# Shaping a minibinder against a YgjP-like metallopeptidase domain

The target is a YgjP-like metallopeptidase domain-containing protein from a Bacillota bacterium: MDELAKNSDRIIINPNDLELLKKQGLPIKVIPPQTINELFEKRKEIIRDVLIKWYIARASKIVRQRVNRYCKLMDLFPKEVIIKDQKKRWASCSKDGTLRFNWRISMAPISIVDYIVVHELCHLKIKNHSTDFWKLVSIALPDYQKRRDWLKNNIGIFRL

The starting binder has 80 residues: MFEELVENFTEETFERYFEAAMSYLEAGELEKGFQALHVLFWLYRYHAGEKGLSRPTEETFSEEALEALEAVMEKAEAAQ

This is the structural model for those sequences.
């Protein structure tokens, strides 16, 4: 398993990390001085990209656990659950009963993930956002309005 | 403590806690390291003036992320 914790197998971008790895006897390539400023900025970008990959890997586990919990509670069962990068939506429910979730929702508190999951499960039964739709949501999550308001006020959490 | 961190967040603060989070990653404590980095990158971007980022509170992040951040801060302070 390739884990980021095995970072000692890689060329270190930060000069201080380079010194630490040299003391541990790890093979290190010398990086020319003219690239040092690029290396400092690149280190932040690399770690941010690794953080994104970590969230993508967790997203399937988290979302499927919450879908499994709520589908049983609500007696609503999707045909399939897909986690992917959706450009414009946090989630969707197709006509054939497939639920699709943006991996970025895994960065929100679990109560918000639950709201998104319940919202899409309800679309298996009611396709529009009628009064009956929200009544169905409220049965599973009586406080859904607070969770929906959180999403509106915290959209930036998904810009990682 | 979280409000004080938000109020007094600087590039020096980011760098210090970033290194502590990296030490957790190097030790194989991936949850702690990545959860803390998530909060730190949010704070970094917020203080840089990035549009669309609201001022964070303790409700902005999961309890797991806040616990990881606290561990990172304690680790960084113990190293001084």

The site spans two regions of the target. One is a helical face running from Arg43 past Ile47 and Leu51 to Trp54 and Arg58, which meets the binder's helices 2 and 3. The other includes Met107 and the stretch from Asn153 to Ile157, which meets helix 3 and the loop after it.

All structures here are predictions, and the effect of each change is judged from the modelled interface, without measurement. Each mutant is compared with the parent, the best design up to that point.

## The loop and the helical face

Tyr44Arg/Leu53Ile/Thr60Tyr increases predicted affinity. Binder Tyr44 only grazed the target's Lys44, whereas arginine forms a salt bridge with target Glu41, though it lies near the like-charged lysine. Ile53 keeps the contact with target Gly156 and adds Ile157. Tyr60 packs against and hydrogen-bonds to target Trp150, which threonine scarcely reached. Any of the three could contribute, and this mutant becomes the parent.

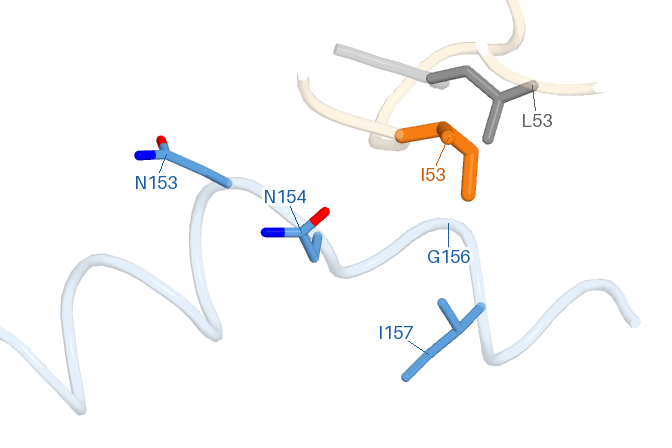
Leu53Ile near target Asn153, Asn154, Gly156 and Ile157, with the old side chain gray, the new one orange and target residues blue. Here and below, any dashes link polar atoms that lie close in one sampled model; the text follows the consensus of the predictions, so the two can differ.

With Phe18Tyr/Met22Gln/Glu31Ile/Gln35Ser, the modelled interface deteriorates sharply, and no reliable pose emerges. In the parent, Phe18 and Met22 cover target Ile47, Glu31 pairs with Arg58, and Gln35 rests on Trp54. Adding polar groups over a hydrophobic residue while removing a salt bridge is plausibly costly. The parent is kept.

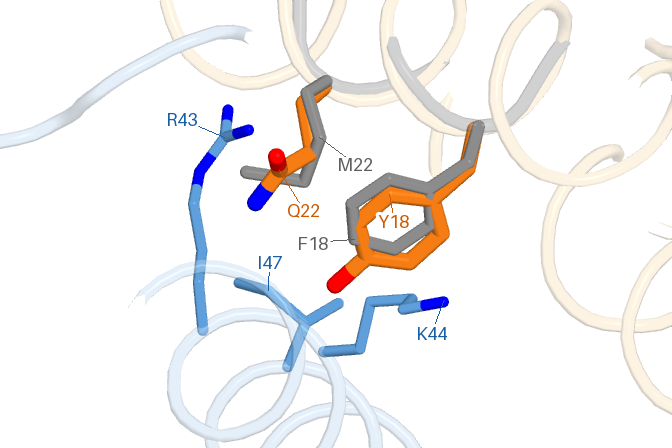
Phe18Tyr and Met22Gln, laid onto the parent's pose, by target Arg43, Lys44 and Ile47.

Phe34Leu alone improves the modelled interface. Phenylalanine packed against target Val50, Leu51 and Trp54. Leucine retains only Trp54, but binder His38 now reaches that ring too. The smaller side chain may let helix 3 settle more comfortably, although the contacts do not fully explain the gain. Leu34 is carried forward.

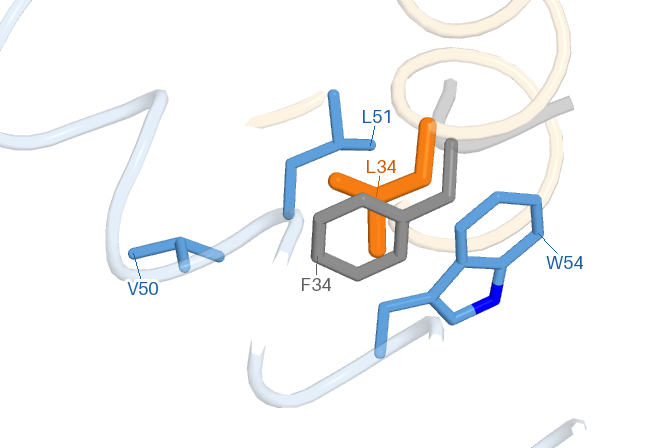
Phe34Leu beside target Val50, Leu51 and Trp54.

Lys75Ala leaves predicted affinity essentially unchanged. Neither side chain at this helix 4 position makes steady contact with the target. Binder Arg45 loses its contacts with target Ile157, at no apparent cost. The parent stays.

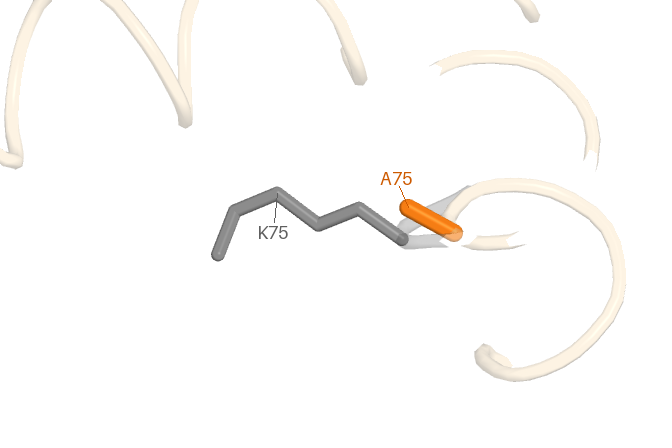
Lys75Ala, with no target residue close enough to draw.

## Helix 3 and its neighbors

Predicted affinity decreases with Trp42Val. The binder's tryptophan spans target Pro109, Trp150 and Ile157, while valine only brushes Ile157 and Leu160. The pose shifts: binder Arg45 gains contacts with target Arg159, but Glu31 loses its hydrogen bond to target Trp54 and His38 its packing there. A small branched group seems unable to fill the indole's place, and Trp42 remains.

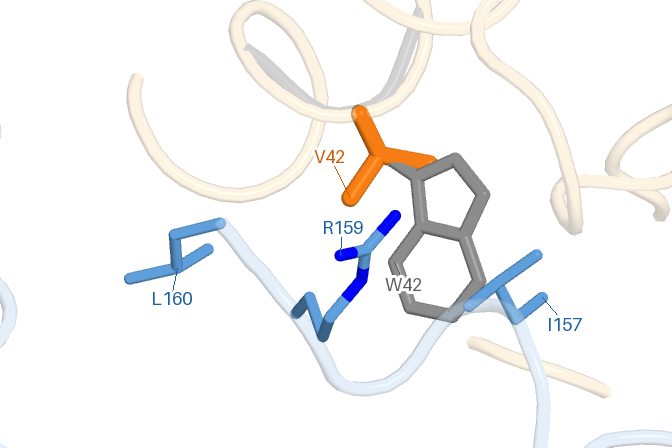
Trp42Val, with the old binder laid onto the new pose, near target Ile157, Arg159 and Leu160.

Met22Leu/Leu34Tyr/Trp42Tyr causes a large decrease in predicted affinity. Leu22 still touches target Ile47, and Tyr34 regains Val50 and Leu51. Tyr42, however, keeps only Ile157, and the backbone hydrogen bond from binder Gly52 to target Gly156 disappears. The smaller ring at 42 and the bulkier one at 34 are both suspects. The mutant is set aside.

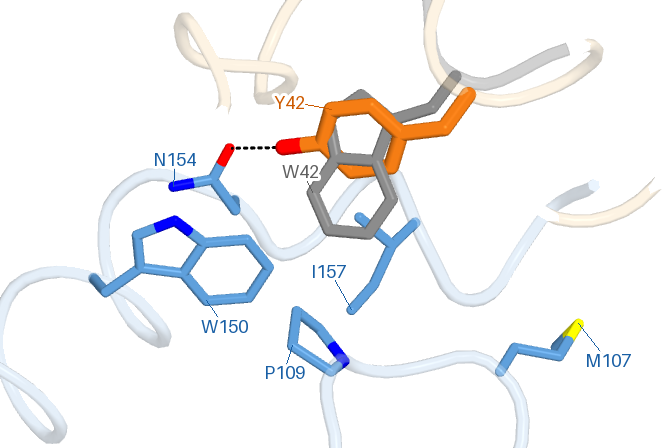
Trp42Tyr among target Met107, Pro109, Trp150, Asn154 and Ile157.

The modelled interface also deteriorates greatly with Glu15Thr/Glu31Gln/Phe41Tyr, so the parent stands. Thr15 trades a salt bridge with target Lys44 for packing on Phe40. Gln31 loses glutamate's hydrogen bond to target Trp54 and most of its contact. Tyr41 packs on target Leu51 as phenylalanine did, but its hydroxyl may be unwelcome in such nonpolar surroundings.

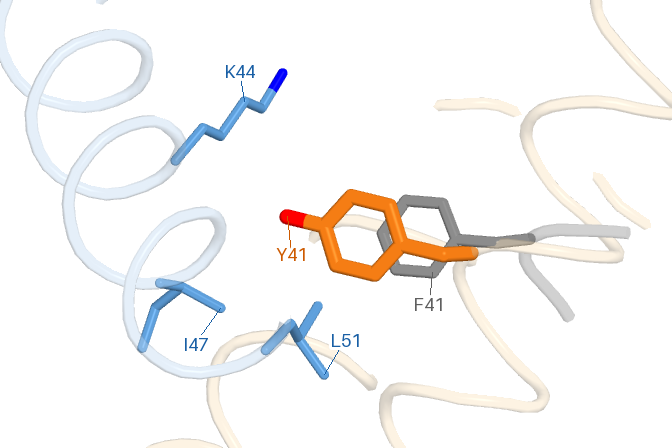
Phe41Tyr beside target Lys44, Ile47 and Leu51.

Trp42Asn decreases predicted affinity steeply, leaving the binder without a dependable placement. Asparagine is both small and polar, a poor match for target Pro109, Trp150 and Ile157. Together with the milder loss for valine, this suggests that size and hydrophobicity both matter here. Tryptophan is retained.

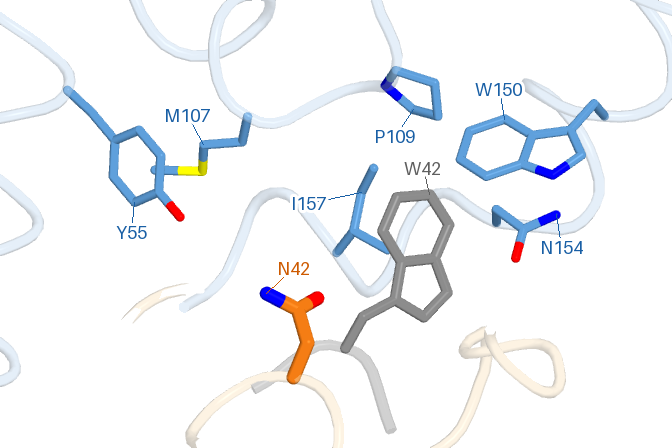
Trp42Asn among target Tyr55, Met107, Pro109, Trp150, Asn154 and Ile157.

## Contacts around the rim

Phe14Leu/Glu15Asp/Phe18Val/Glu26Asp makes little difference to predicted affinity. The shorter side chains at 14, 15 and 18 all withdraw from target Lys44, and Val18 hardly reaches Ile47. Position 26 has no steady contact either way, while binder Phe41 gains target Leu160. This part of helix 2 apparently contributes little as it stands. The parent is unchanged.

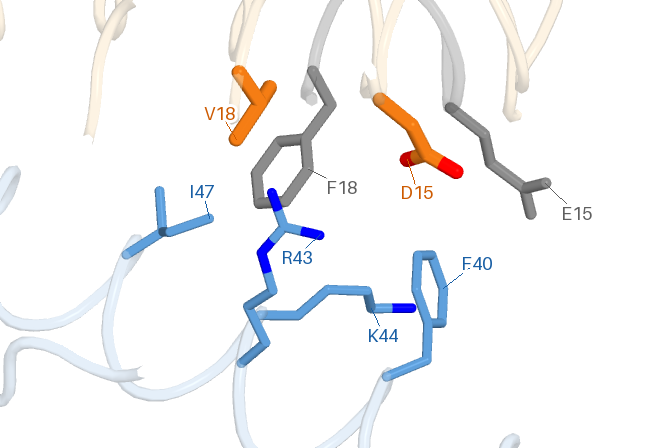
Phe18Val and Glu15Asp near target Phe40, Arg43, Lys44 and Ile47.

Phe14Met/Glu31His/Arg44Gln brings a severe drop in predicted affinity, with no trustworthy pose, and is discarded. In the parent, Phe14 packs on target Lys44, Arg44 sits near that lysine's charge, and Glu31 hydrogen-bonds to target Trp54. Because position 14 has already tolerated a change, suspicion falls more on the other two replacements.

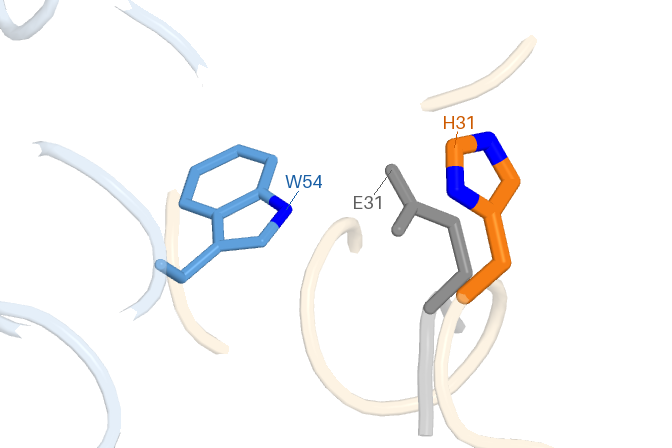
Glu31His next to target Trp54.

In Phe18Leu/Trp42Phe/Glu59Asp, the modelled interface deteriorates markedly. Leu18 keeps target Ile47 but loses Lys44, and Asp59 gives up a faint contact with Pro109. Phe42, like tyrosine, holds Ile157 without reaching Pro109 or Trp150, and the pose shifts. A single aromatic ring is probably too small, though the accompanying replacements may share the blame. None is adopted.

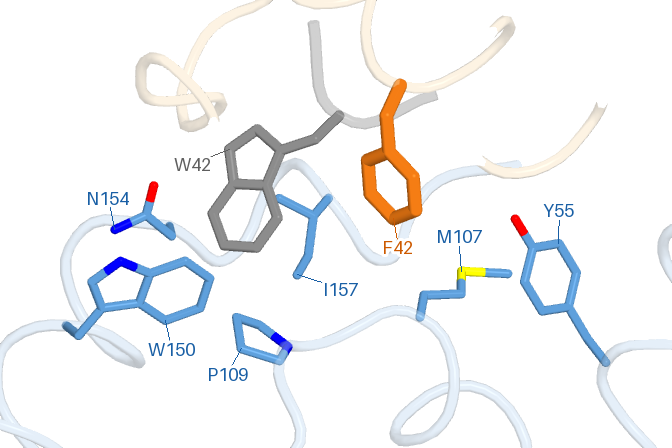
Trp42Phe among target Tyr55, Met107, Pro109, Trp150, Asn154 and Ile157.

Predicted affinity decreases greatly for Glu19Ser/Gly52Asp/Ile53Leu/Tyr60Ala, whose position on the target becomes uncertain. Serine cannot keep Glu19's salt bridge to target Arg43, and alanine lacks the ring and hydroxyl with which Tyr60 engages Trp150. Aspartate may also distort the loop where Gly52 forms backbone hydrogen bonds to target Ile155 and Gly156, beside Ile53's packing. The parent is kept.

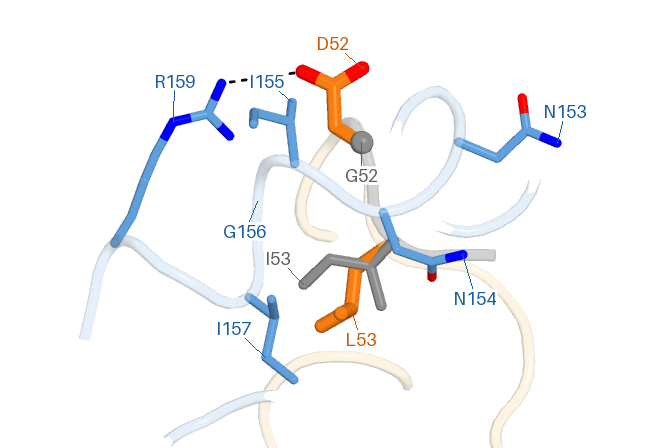
Gly52Asp and Ile53Leu along target Asn153 to Ile157 and Arg159.

## Helix 2 and the target's first contact helix

Glu15Phe/Phe18Trp/Ile53Ser increases predicted affinity. Glu15 paired with target Lys44 but also lay near the like-charged Glu41; phenylalanine instead packs on Ile36 and Phe40. Trp18 adds target Phe40 and Arg43 to the existing Lys44 and Ile47 contacts. The pose shifts, bringing binder Phe14 and Phe41 onto Phe40 as well. Ser53 leaves target Gly156 and Ile157 and only skims Asn153 and Asn154. The new aromatic cluster probably outweighs that loss, and this mutant becomes the parent.

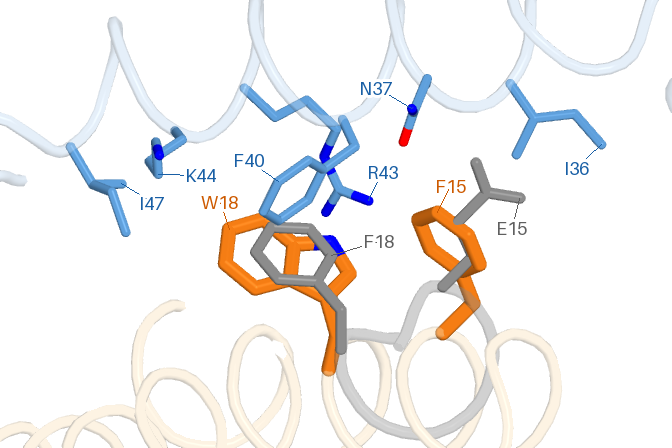
Phe18Trp and Glu15Phe against target Ile36, Asn37, Phe40, Arg43, Lys44 and Ile47.

Met22Leu/Ser53Ile/Glu59Asp decreases predicted affinity. Ile53 recovers target Gly156 and Ile157, and Asp59 grazes Pro109, but Leu22 loses Arg43 while keeping Ile47. As the pose shifts, binder Phe15 leaves target Ile36, Phe41 leaves Phe40, and Arg44 loses a hydrogen bond to Asn37. Gripping with the loop may draw the binder away from the aromatic cluster. The parent stays.

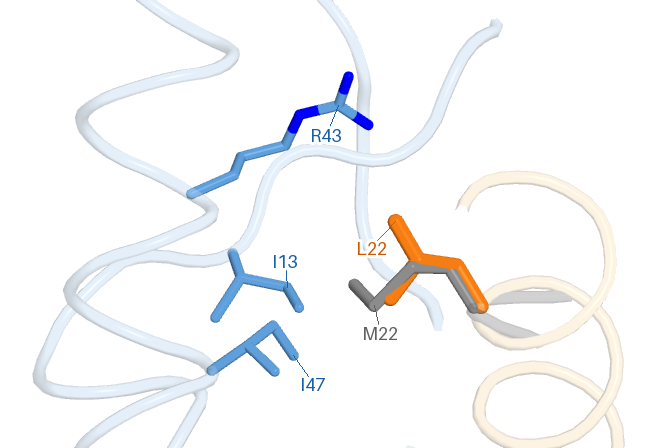
Met22Leu, with the old binder laid onto the new pose, near target Ile13, Arg43 and Ile47.

The modelled interface deteriorates substantially with Glu11Ala/Glu19Ser/Lys51Arg, which is not carried forward. Ala11 loses a slight contact with target Asn37, and position 51 touches Gly156 only lightly before and after. The clearest change is the loss of Glu19's salt bridge to target Arg43, making it the likeliest cause. Binder Trp18 also slips off target Lys44.

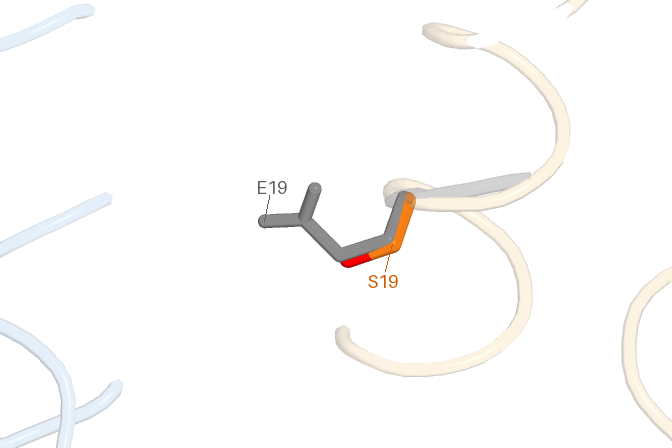
Glu19Ser, with the old binder laid onto the new pose and no target residue close enough to draw.

Glu11Met/Trp18Phe/Ser62Asp/Ala79Glu improves the modelled interface. Met11 packs on target Asn37, which glutamate hardly reached. Phe18 keeps target Phe40 and Arg43 but releases Lys44 and Ile47, so tryptophan is evidently dispensable. Binder Phe15 gains target Leu39, Leu25 gains Ile47, and Arg44 pairs with Glu41. Asp62 and Glu79, like the residues they replace, make no steady contact. Helix 2 may simply be seated better, and all four replacements are kept.

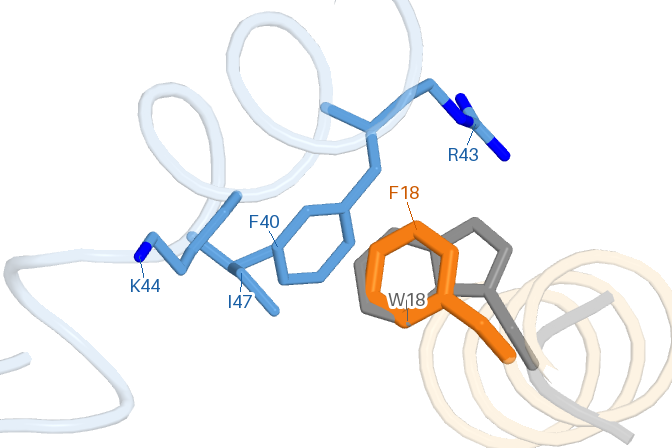
Trp18Phe against target Phe40, Arg43, Lys44 and Ile47.

## The resulting interface

This mutant is the best overall, with a confidently modelled interface and a far higher predicted affinity than the start: MFEELVENFTMETFFRYFEAAMSYLEAGELEKGLQALHVLFWLRRYHAGEKGSSRPTEEYFDEEALEALEAVMEKAEAEQ

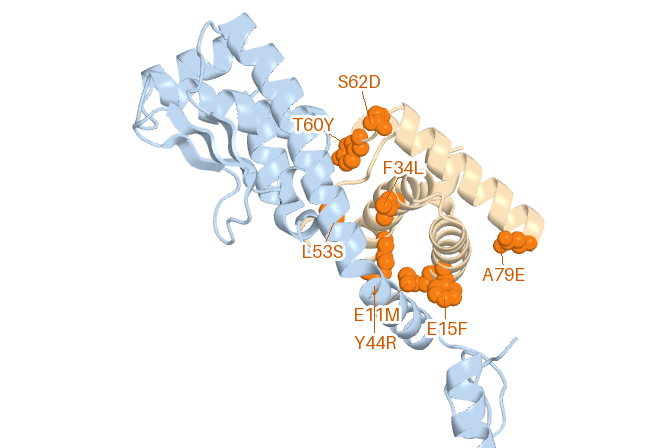
The whole final complex, with the target pale blue, the binder pale orange and side chains that differ from the start as orange spheres.

The predictions favor a binder with hydrophobic anchors in both regions of the site. Single replacements give the firmest lessons: tryptophan at binder position 42 to span target Pro109, Trp150 and Ile157, and leucine in preference to phenylalanine at 34, against Trp54.

The remaining preferences are inferred from combined changes and the final contacts. Binder Phe14, Phe15, Phe18 and Phe41 surround target Phe40, Met22 and Leu25 cover Ile47, and Tyr60 engages Trp150. Polar partners complete the interface: binder Glu19 with target Arg43, Glu31 with Trp54, His38 with Tyr55, and Arg44 with Asn37 and Glu41.

The models argue most clearly against a smaller or polar side chain at binder position 42. Every mutant that replaces Glu19, Met22 or Glu31 also loses predicted affinity, though always alongside other changes, so these are best conserved. Extra contacts at 34 or 53 do not guarantee a predicted gain, and each is best judged by how it leaves the rest of the binder seated.